# A minibinder for an Alkalimarinus GIY-YIG nuclease family protein

The binder covers a patch of strands and the adjoining helices and loops on its target, a GIY-YIG nuclease family protein from Alkalimarinus. This surface mixes hydrophobic, polar and charged side chains.

Target sequence: MSESSSSSWWVYLILTESELIYTGIAKDTERRFQEHLATYEGRGTKGAKFFRGHKPLNIIYQEAAQNRSEATRRELMIKKLPRDKKWALANMAEPDSTDVITKAQ

Starting binder, 72 residues: SEDGKMVVRLGMEFFQLKFQLARKAPGKTDKLLKIFRSFLRAKQKLAREGKYDEVRKLYEEYKEKMEEEVAQ

Predicted starting complex, target first:
């Protein structure tokens, strides 16, 4: 598990209004999301063709990768997961152990 | 941009909140999903209009709506 914060690449999941989960990679996931949304809305062509017919709602998961090669490898692994496993990945990364967070000063 | 990153982060946080609340109140899942979808649509509109400060306010408003729904 990499602790490096200097990663320039992300693997992300986008939930659609049709409840599909899209897997992708990007250096700037917020910009990439806007490109996908613009493509759905007919305001641009930079987003993935998938979003011509599927409205992107939100990024529900992202993880840093050390480089593009690692991001691509991870993307391929995640793409092969069934929807329920992609959903679990997004939710497992969040489950907050409140005993860790209550350490407020 | 930093504003765009904030919008993405708030959406992810709201998704996690919805998931946590639905686990605590399974009978409220449909209502929470409806609130979630409404938030995302409003957030996207505000972000497109460059009203990023309003996105933060929207998040707090909708978080309160979800918490109130579960408390009923």
């Amino acid at each position: 598990m990499s602790e490096s914060s200097s990663s320039s690449w992300w693997v992300y999941l986008i939930l659609t209004e049709s409840e599909l989960i899209y897997t992708g990679i990007a250096k700037d996931t917020e910009r990439r999301f806007q490109e996908h949304l613009a493509t759905y809305e007919g305001r641009g062509t930079k987003g993935a063709k998938f979003f011509r017919g599927h409205k992107p709602l939100n990024i529900i998961y992202q993880e840093a990768a050390q480089n593009r090669s690692e991001a691509t490898r991870r993307e391929l692994m995640i793409k092969k997961l069934p929807r329920d496993k992609k959903w679990a990945l997004a939710n497992m990364a969040e489950p907050d152990s409140t005993d860790v967070i209550t350490k407020a000063q | 941009s930093e504003d765009g990153k904030m919008v993405v982060r708030l959406g992810m946080e709201f998704f996690q909140l919805k998931f946590q609340l639905a686990r605590k109140a399974p009978g409220k899942t449909d209502k929470l999903l409806k609130i979630f979808r409404s938030f995302l649509r409003a957030k996207q509109k505000l972000a497109r209009e460059g009203k990023y400060d309003e996105v933060r306010k929207l998040y707090e408003e909708y978080k309160e709506k979800m918490e109130e729904e579960v408390a009923q």

All structures and binding effects here, however plausible, are computed rather than measured. Each variant makes substitutions in the reference, the best binder so far, and is compared with it.

## Helix 2 and the target's strands

Problem: Is complex formation favoured or disfavoured by changing leucine 40 to isoleucine?

Solution: Disfavoured, the prediction says. Binder Leu40 rests against target Leu57 and Asn58, whereas the variant has no reliable placement. Branching nearer the backbone may suit this helical site poorly.

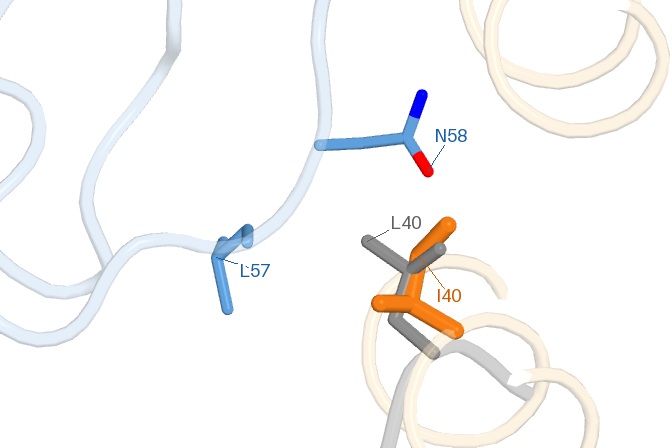
Leucine 40 to isoleucine, with the old side chain gray, the new one orange, and target Leu57 and Asn58 blue. Only one of the repeated predictions is pictured each time, with dashes for its possible hydrogen bonds; the description keeps to bonds found in a majority of the models.

Problem: Would you expect arginine 37 to leucine to loosen the binder's hold?

Solution: Yes, the predicted hold loosens. Binder Arg37 forms a salt bridge with target Glu19. Leucine cannot, which may explain why its docking is uncertain.

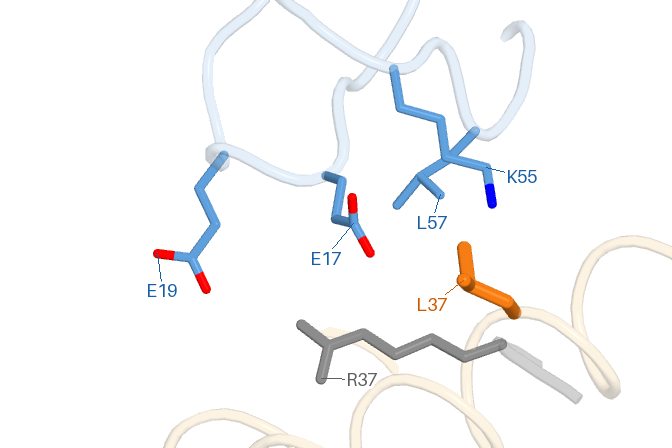
Arginine 37 to leucine, beside target Glu17 and Glu19.

## The margins of helix 1

Problem: What happens to affinity when glutamine 20 to glutamate is introduced?

Solution: Predicted affinity falls. Binder Gln20 has no lasting target contact and the variant cannot be placed confidently, so the contacts leave this unexplained.

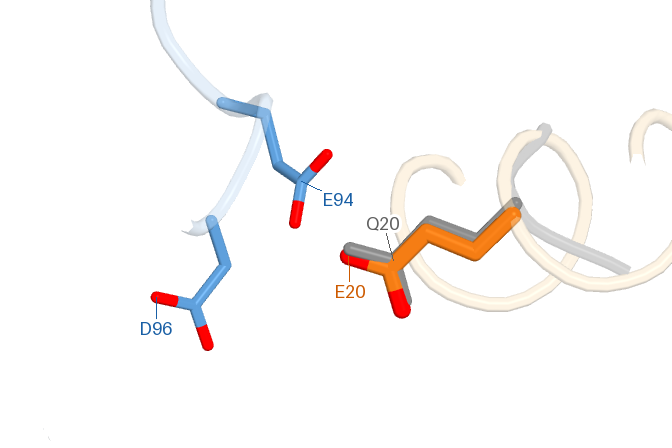
Glutamine 20 to glutamate, overlaid on the reference pose near target Glu94 and Asp96.

Problem: Compared with the reference, does glycine 4 to methionine improve binding?

Solution: No, modelled binding declines. Binder Gly4 only grazes target Glu30, and the variant finds no convincing pose. There may be too little room for a long side chain.

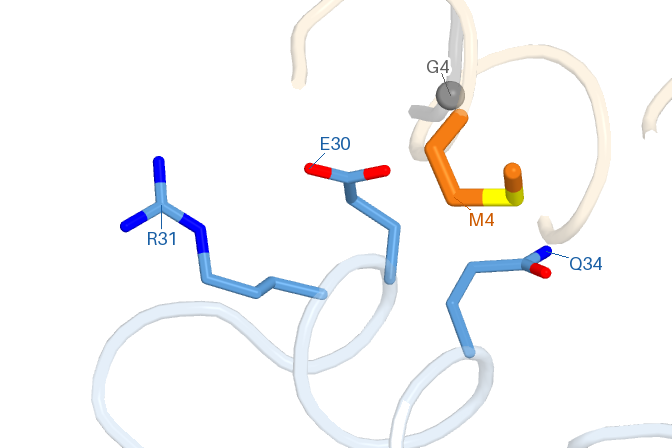
Glycine 4 to methionine, overlaid on the reference pose near target Glu30, Arg31 and Gln34.

## Along the face of helix 2

Problem: What is the effect of leucine 40 to lysine on binding?

Solution: Negative, and the predicted loss is large. No trustworthy pose emerges. Replacing leucine against target Leu57 and Asn58 probably puts a charge where hydrophobic packing is needed.

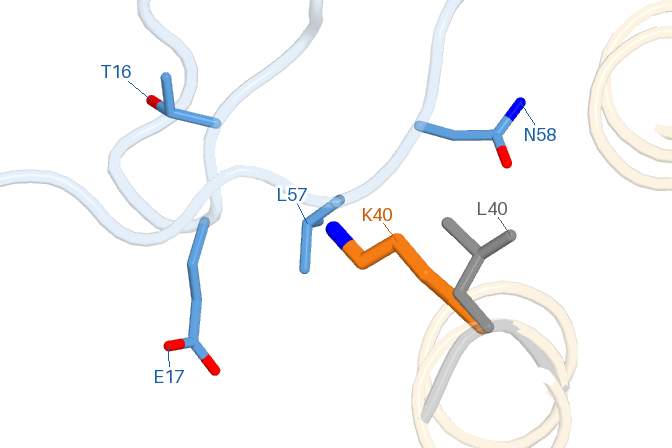
Leucine 40 to lysine, overlaid on the reference pose near target Leu57 and Asn58.

Problem: Is the arginine 37 to lysine variant predicted to improve on the reference?

Solution: Yes, and it becomes the reference. Binder Lys37 keeps the salt bridge to target Glu19 and also packs against it, suggesting a better fit with the same charge. Elsewhere, binder Phe36 loses contact with target Leu15, and binder Arg48 no longer sits near the like-charged target Arg43.

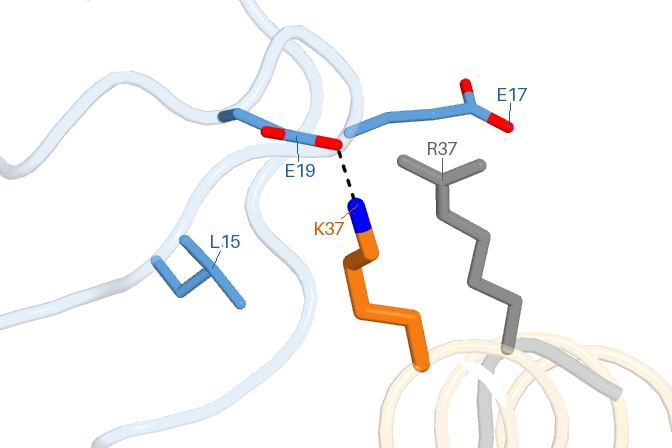
Arginine 37 to lysine, with target Leu15, Glu17 and Glu19.

Problem: Does arginine 48 to tyrosine favour or disfavour complex formation?

Solution: It is predicted to disfavour it. Binder Arg48 makes a salt bridge with target Glu41, which tyrosine merely brushes. The lost pairing apparently outweighs a hydrogen bond gained between binder Gln44 and the backbone of target Leu57.

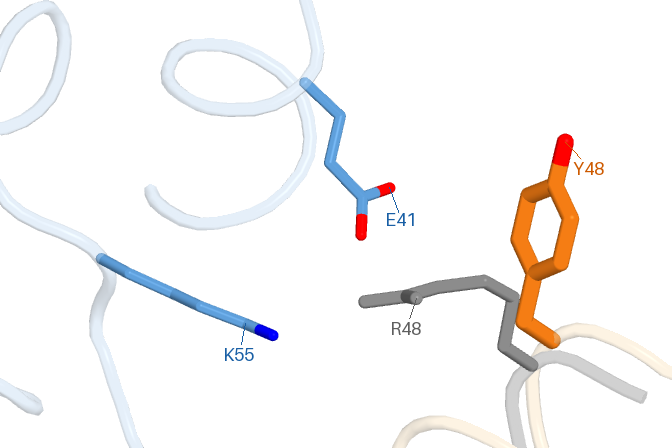
Arginine 48 to tyrosine, near target Glu41 and Lys55.

## Around target Glu30 and Asn58

Problem: Would you expect glycine 11 to aspartate, in helix 1, to loosen the hold?

Solution: Yes, the modelled hold loosens. Binder Gly11 scarcely meets target Asn58. Aspartate packs there but brings its negative charge near target Glu30, a likely repulsion. The binder shifts, and despite new contacts elsewhere, its Lys43 loses a hydrogen bond to target Asn58.

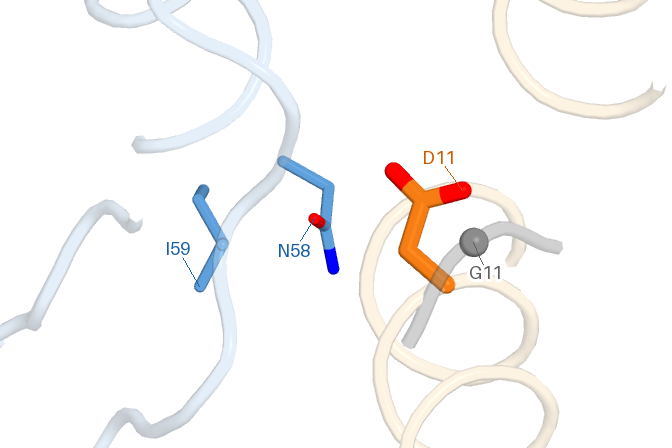
Glycine 11 to aspartate, beside target Asn58 and Ile59.

Problem: What happens to affinity on changing lysine 43 to arginine in helix 2?

Solution: Computed affinity falls. Both side chains hydrogen-bond to target Asn58, so the contacts offer no clear reason.

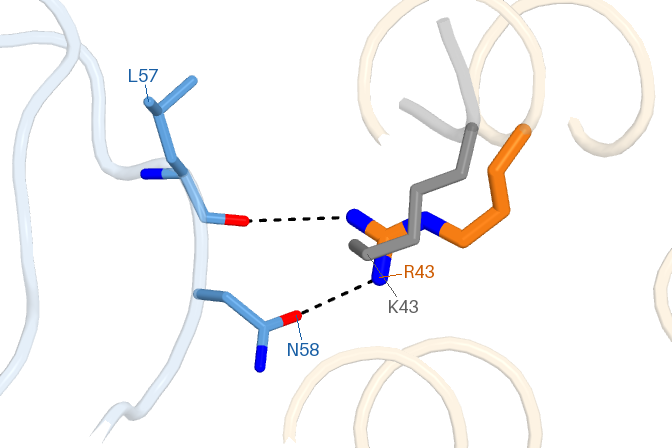
Lysine 43 to arginine, with target Leu57 and Asn58.

Problem: Do valine 8 to leucine and glutamine 16 to lysine, together in helix 1, improve binding over the reference?

Solution: Yes, predicted binding improves greatly, and both are carried forward. Binder Val8 lies against target Glu30 and Ile59; the longer leucine meets Glu30 and Phe33, keeping the backbone hydrogen bond to target Asn58. Binder Gln16 skims target Met92, while lysine lightly touches target Ala90 through Glu94.

Binder Ser1, Leu33 and Phe36 also gain contacts with target Glu30, Glu19 and Leu15, respectively. Better packing may contribute, but neither substitution can be credited alone.

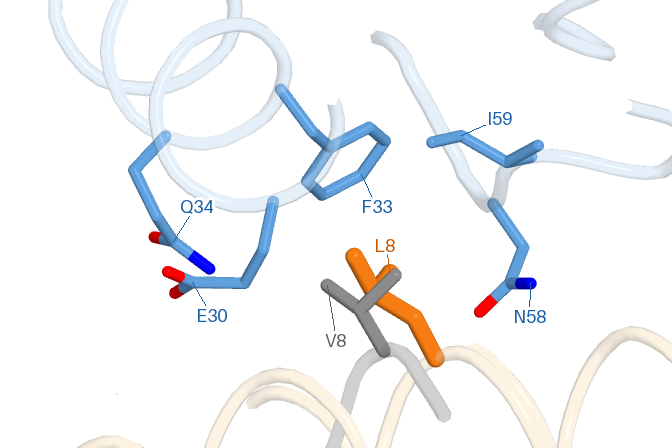
Valine 8 to leucine, among target Glu30, Phe33, Asn58 and Ile59.

## Helix 2 from target Leu15 to Pro56

Problem: How does phenylalanine 36 to proline affect binding?

Solution: Negatively, by a wide predicted margin. Binder Phe36 leans on target Leu15, whereas the variant has no dependable pose. Proline removes the aromatic ring and, lacking a backbone amide hydrogen, probably disrupts the helix.

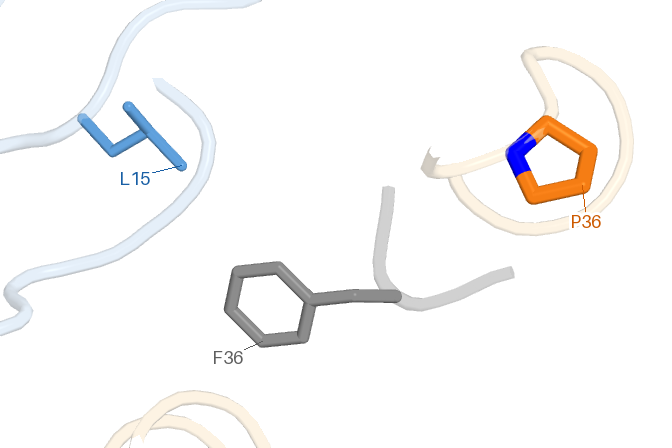
Phenylalanine 36 to proline, overlaid on the reference pose beside target Leu15.

Problem: Is leucine 33 to isoleucine with glutamine 44 to glutamate predicted to be an improvement?

Solution: No, a large step backward. Binder residue 33 loses its packing against target Glu19. Binder Gln44 hydrogen-bonds to the backbone of target Pro56 and Leu57; glutamate instead pairs with target Lys55 but approaches the like-charged target Glu41. Binder Lys37 also loses a salt bridge to target Glu17. Lost contacts and repulsion may both matter, and either substitution could be responsible.

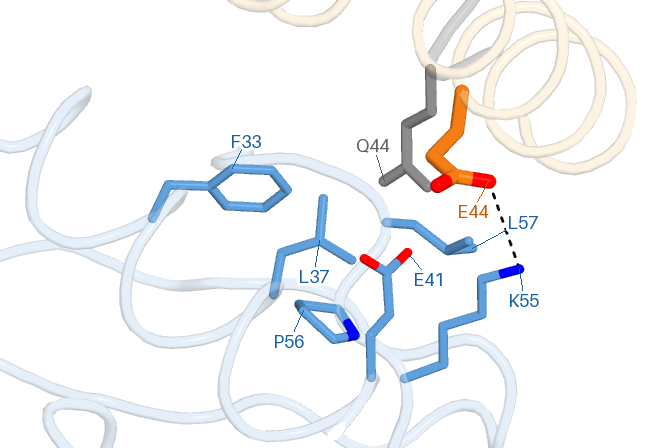
Glutamine 44 to glutamate, near target Glu41, Lys55, Pro56 and Leu57.

## Helix 1 beside target Trp87

Problem: Is complex formation favoured or disfavoured by phenylalanine 15 to serine?

Solution: Favoured, by prediction, so serine joins the reference. Binder Phe15 packs against target Ile60, Trp87, Ala90 and Asn91, a patch that serine hardly reaches. Binder Gln44 gains contact with target Leu37, while binder Leu33 leaves target Glu19. These contacts do not readily explain the gain.

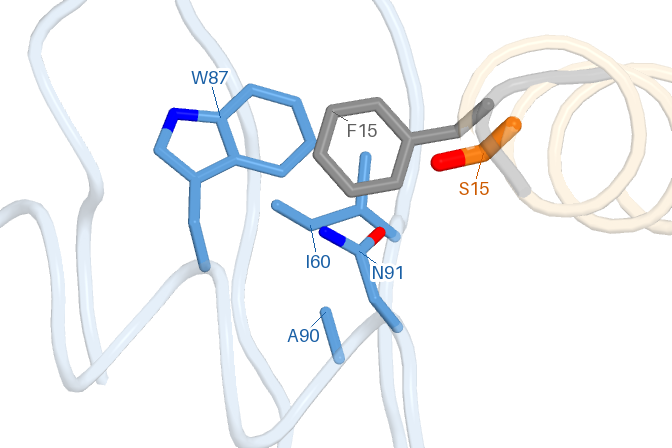
Phenylalanine 15 to serine, with target Ile60, Trp87, Ala90 and Asn91.

## The middle of helix 2

Problem: Would you expect leucine 40 to isoleucine to loosen this reference's hold?

Solution: Yes, the predicted hold loosens sharply. Isoleucine still meets target Leu57 and Asn58, but the binder shifts. Its Lys5 leaves target Glu30, and its Lys37 loses both a salt bridge and a hydrogen bond to target Glu17. Leucine's shape may help seat the whole binder.

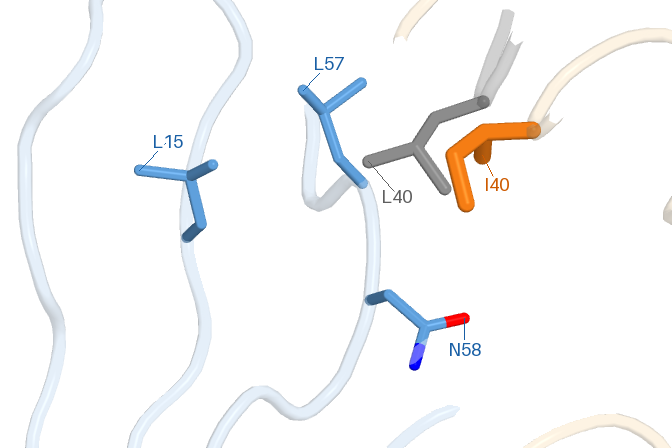
Leucine 40 to isoleucine, with target Leu15, Leu57 and Asn58.

Problem: What happens to affinity with glutamine 44 to lysine?

Solution: Predicted affinity falls steeply. Binder Gln44 touches target Leu37 and hydrogen-bonds to the backbone of target Pro56; with lysine, the binder's placement is uncertain. The site seems to prefer a neutral amide to a charge.

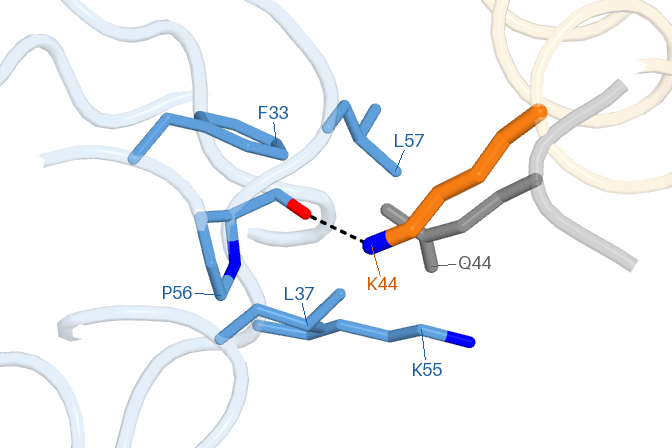
Glutamine 44 to lysine, near target Leu37, Lys55 and Pro56.

Problem: Does leucine 40 to asparagine with arginine 41 to lysine improve binding over the reference?

Solution: No, modelled binding declines greatly. Binder Asn40 still contacts target Leu57 and hydrogen-bonds to target Asn58 instead of packing there. Binder Arg41's salt bridge with target Glu17 gives way to a glancing contact between lysine and target Lys55. The pose moves, adding hydrogen bonds to target Asn58 but parting binder Leu8 from target Phe33. The new polar contacts apparently cannot offset the losses, though the two substitutions' effects cannot be separated.

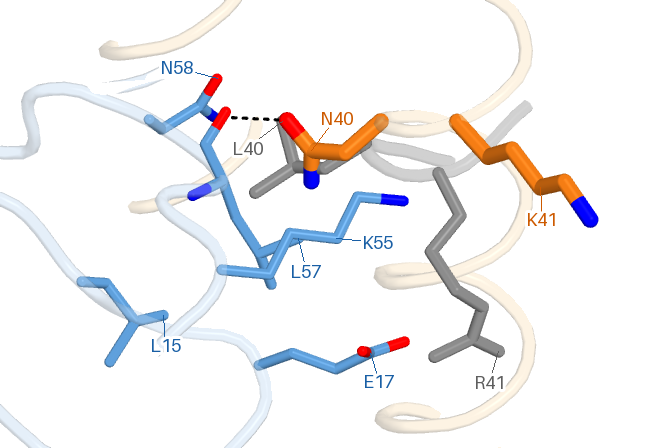
Leucine 40 to asparagine and arginine 41 to lysine, with target Glu17, Lys55, Leu57 and Asn58.

## The edge at target Asn91, and helix 3

Problem: What is the effect of phenylalanine 19 to methionine with glutamate 67 to arginine?

Solution: Neutral, according to the prediction, so the reference stays. In helix 1, binder Phe19 contacts target Asn91, and methionine reaches target Trp87 as well. Binder residue 67, in helix 3, makes no persistent target contact in either form.

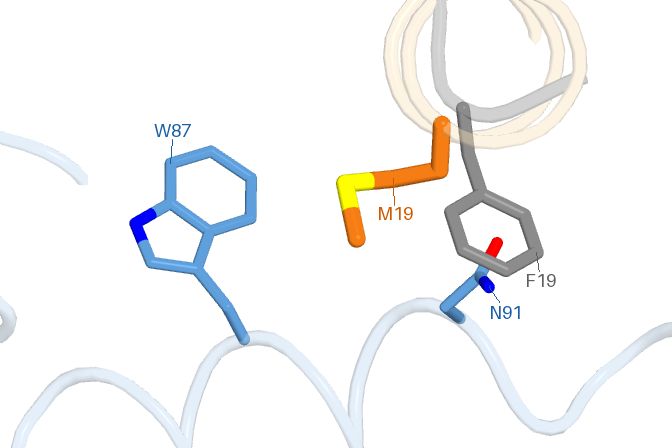
Phenylalanine 19 to methionine, beside target Trp87 and Asn91.

## The whole interface

The best design carries valine 8 to leucine, phenylalanine 15 to serine, glutamine 16 to lysine and arginine 37 to lysine. Its interface is confidently modelled, and it is predicted to bind far better than the starting binder.

Final sequence: SEDGKMVLRLGMEFSKLKFQLARKAPGKTDKLLKIFKSFLRAKQKLAREGKYDEVRKLYEEYKEKMEEEVAQ

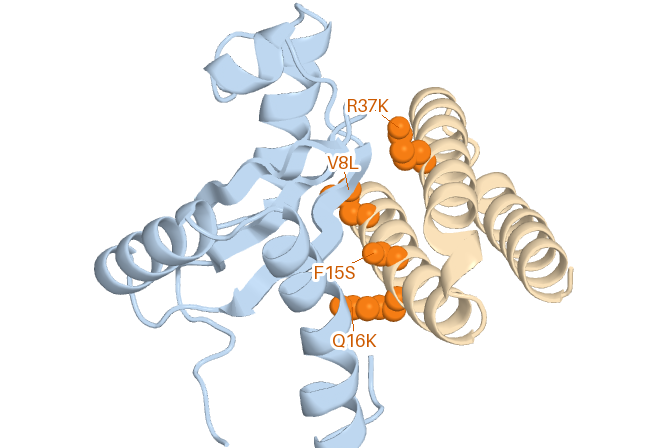
The final complex, with the target pale blue, the binder pale orange, and side chains that differ from the start as orange spheres.

On binder helix 2, the predictions favour leucine at 40 against target Leu57 and Asn58, and phenylalanine at 36 against target Leu15. Around these, binder Lys37, Arg41 and Arg48 supply positive charges for target Glu17, Glu19 and Glu41. Binder Lys43 hydrogen-bonds to target Asn58, and the neutral Gln44 to the target's backbone.

On helix 1, they favour Leu8 and Lys16, tested only together, which meet target Phe33 and the backbone of target Ala90, respectively. Small serine is preferred to phenylalanine at 15. Binder Met12, never varied, and Phe19 supply hydrophobic packing.

The predictions argue against isoleucine or polar residues at binder position 40, proline at 36, a charge at 44, and removing the positive charge at 37 or 48. They also disfavour methionine at 4, aspartate at 11, glutamate at 20 and arginine at 43.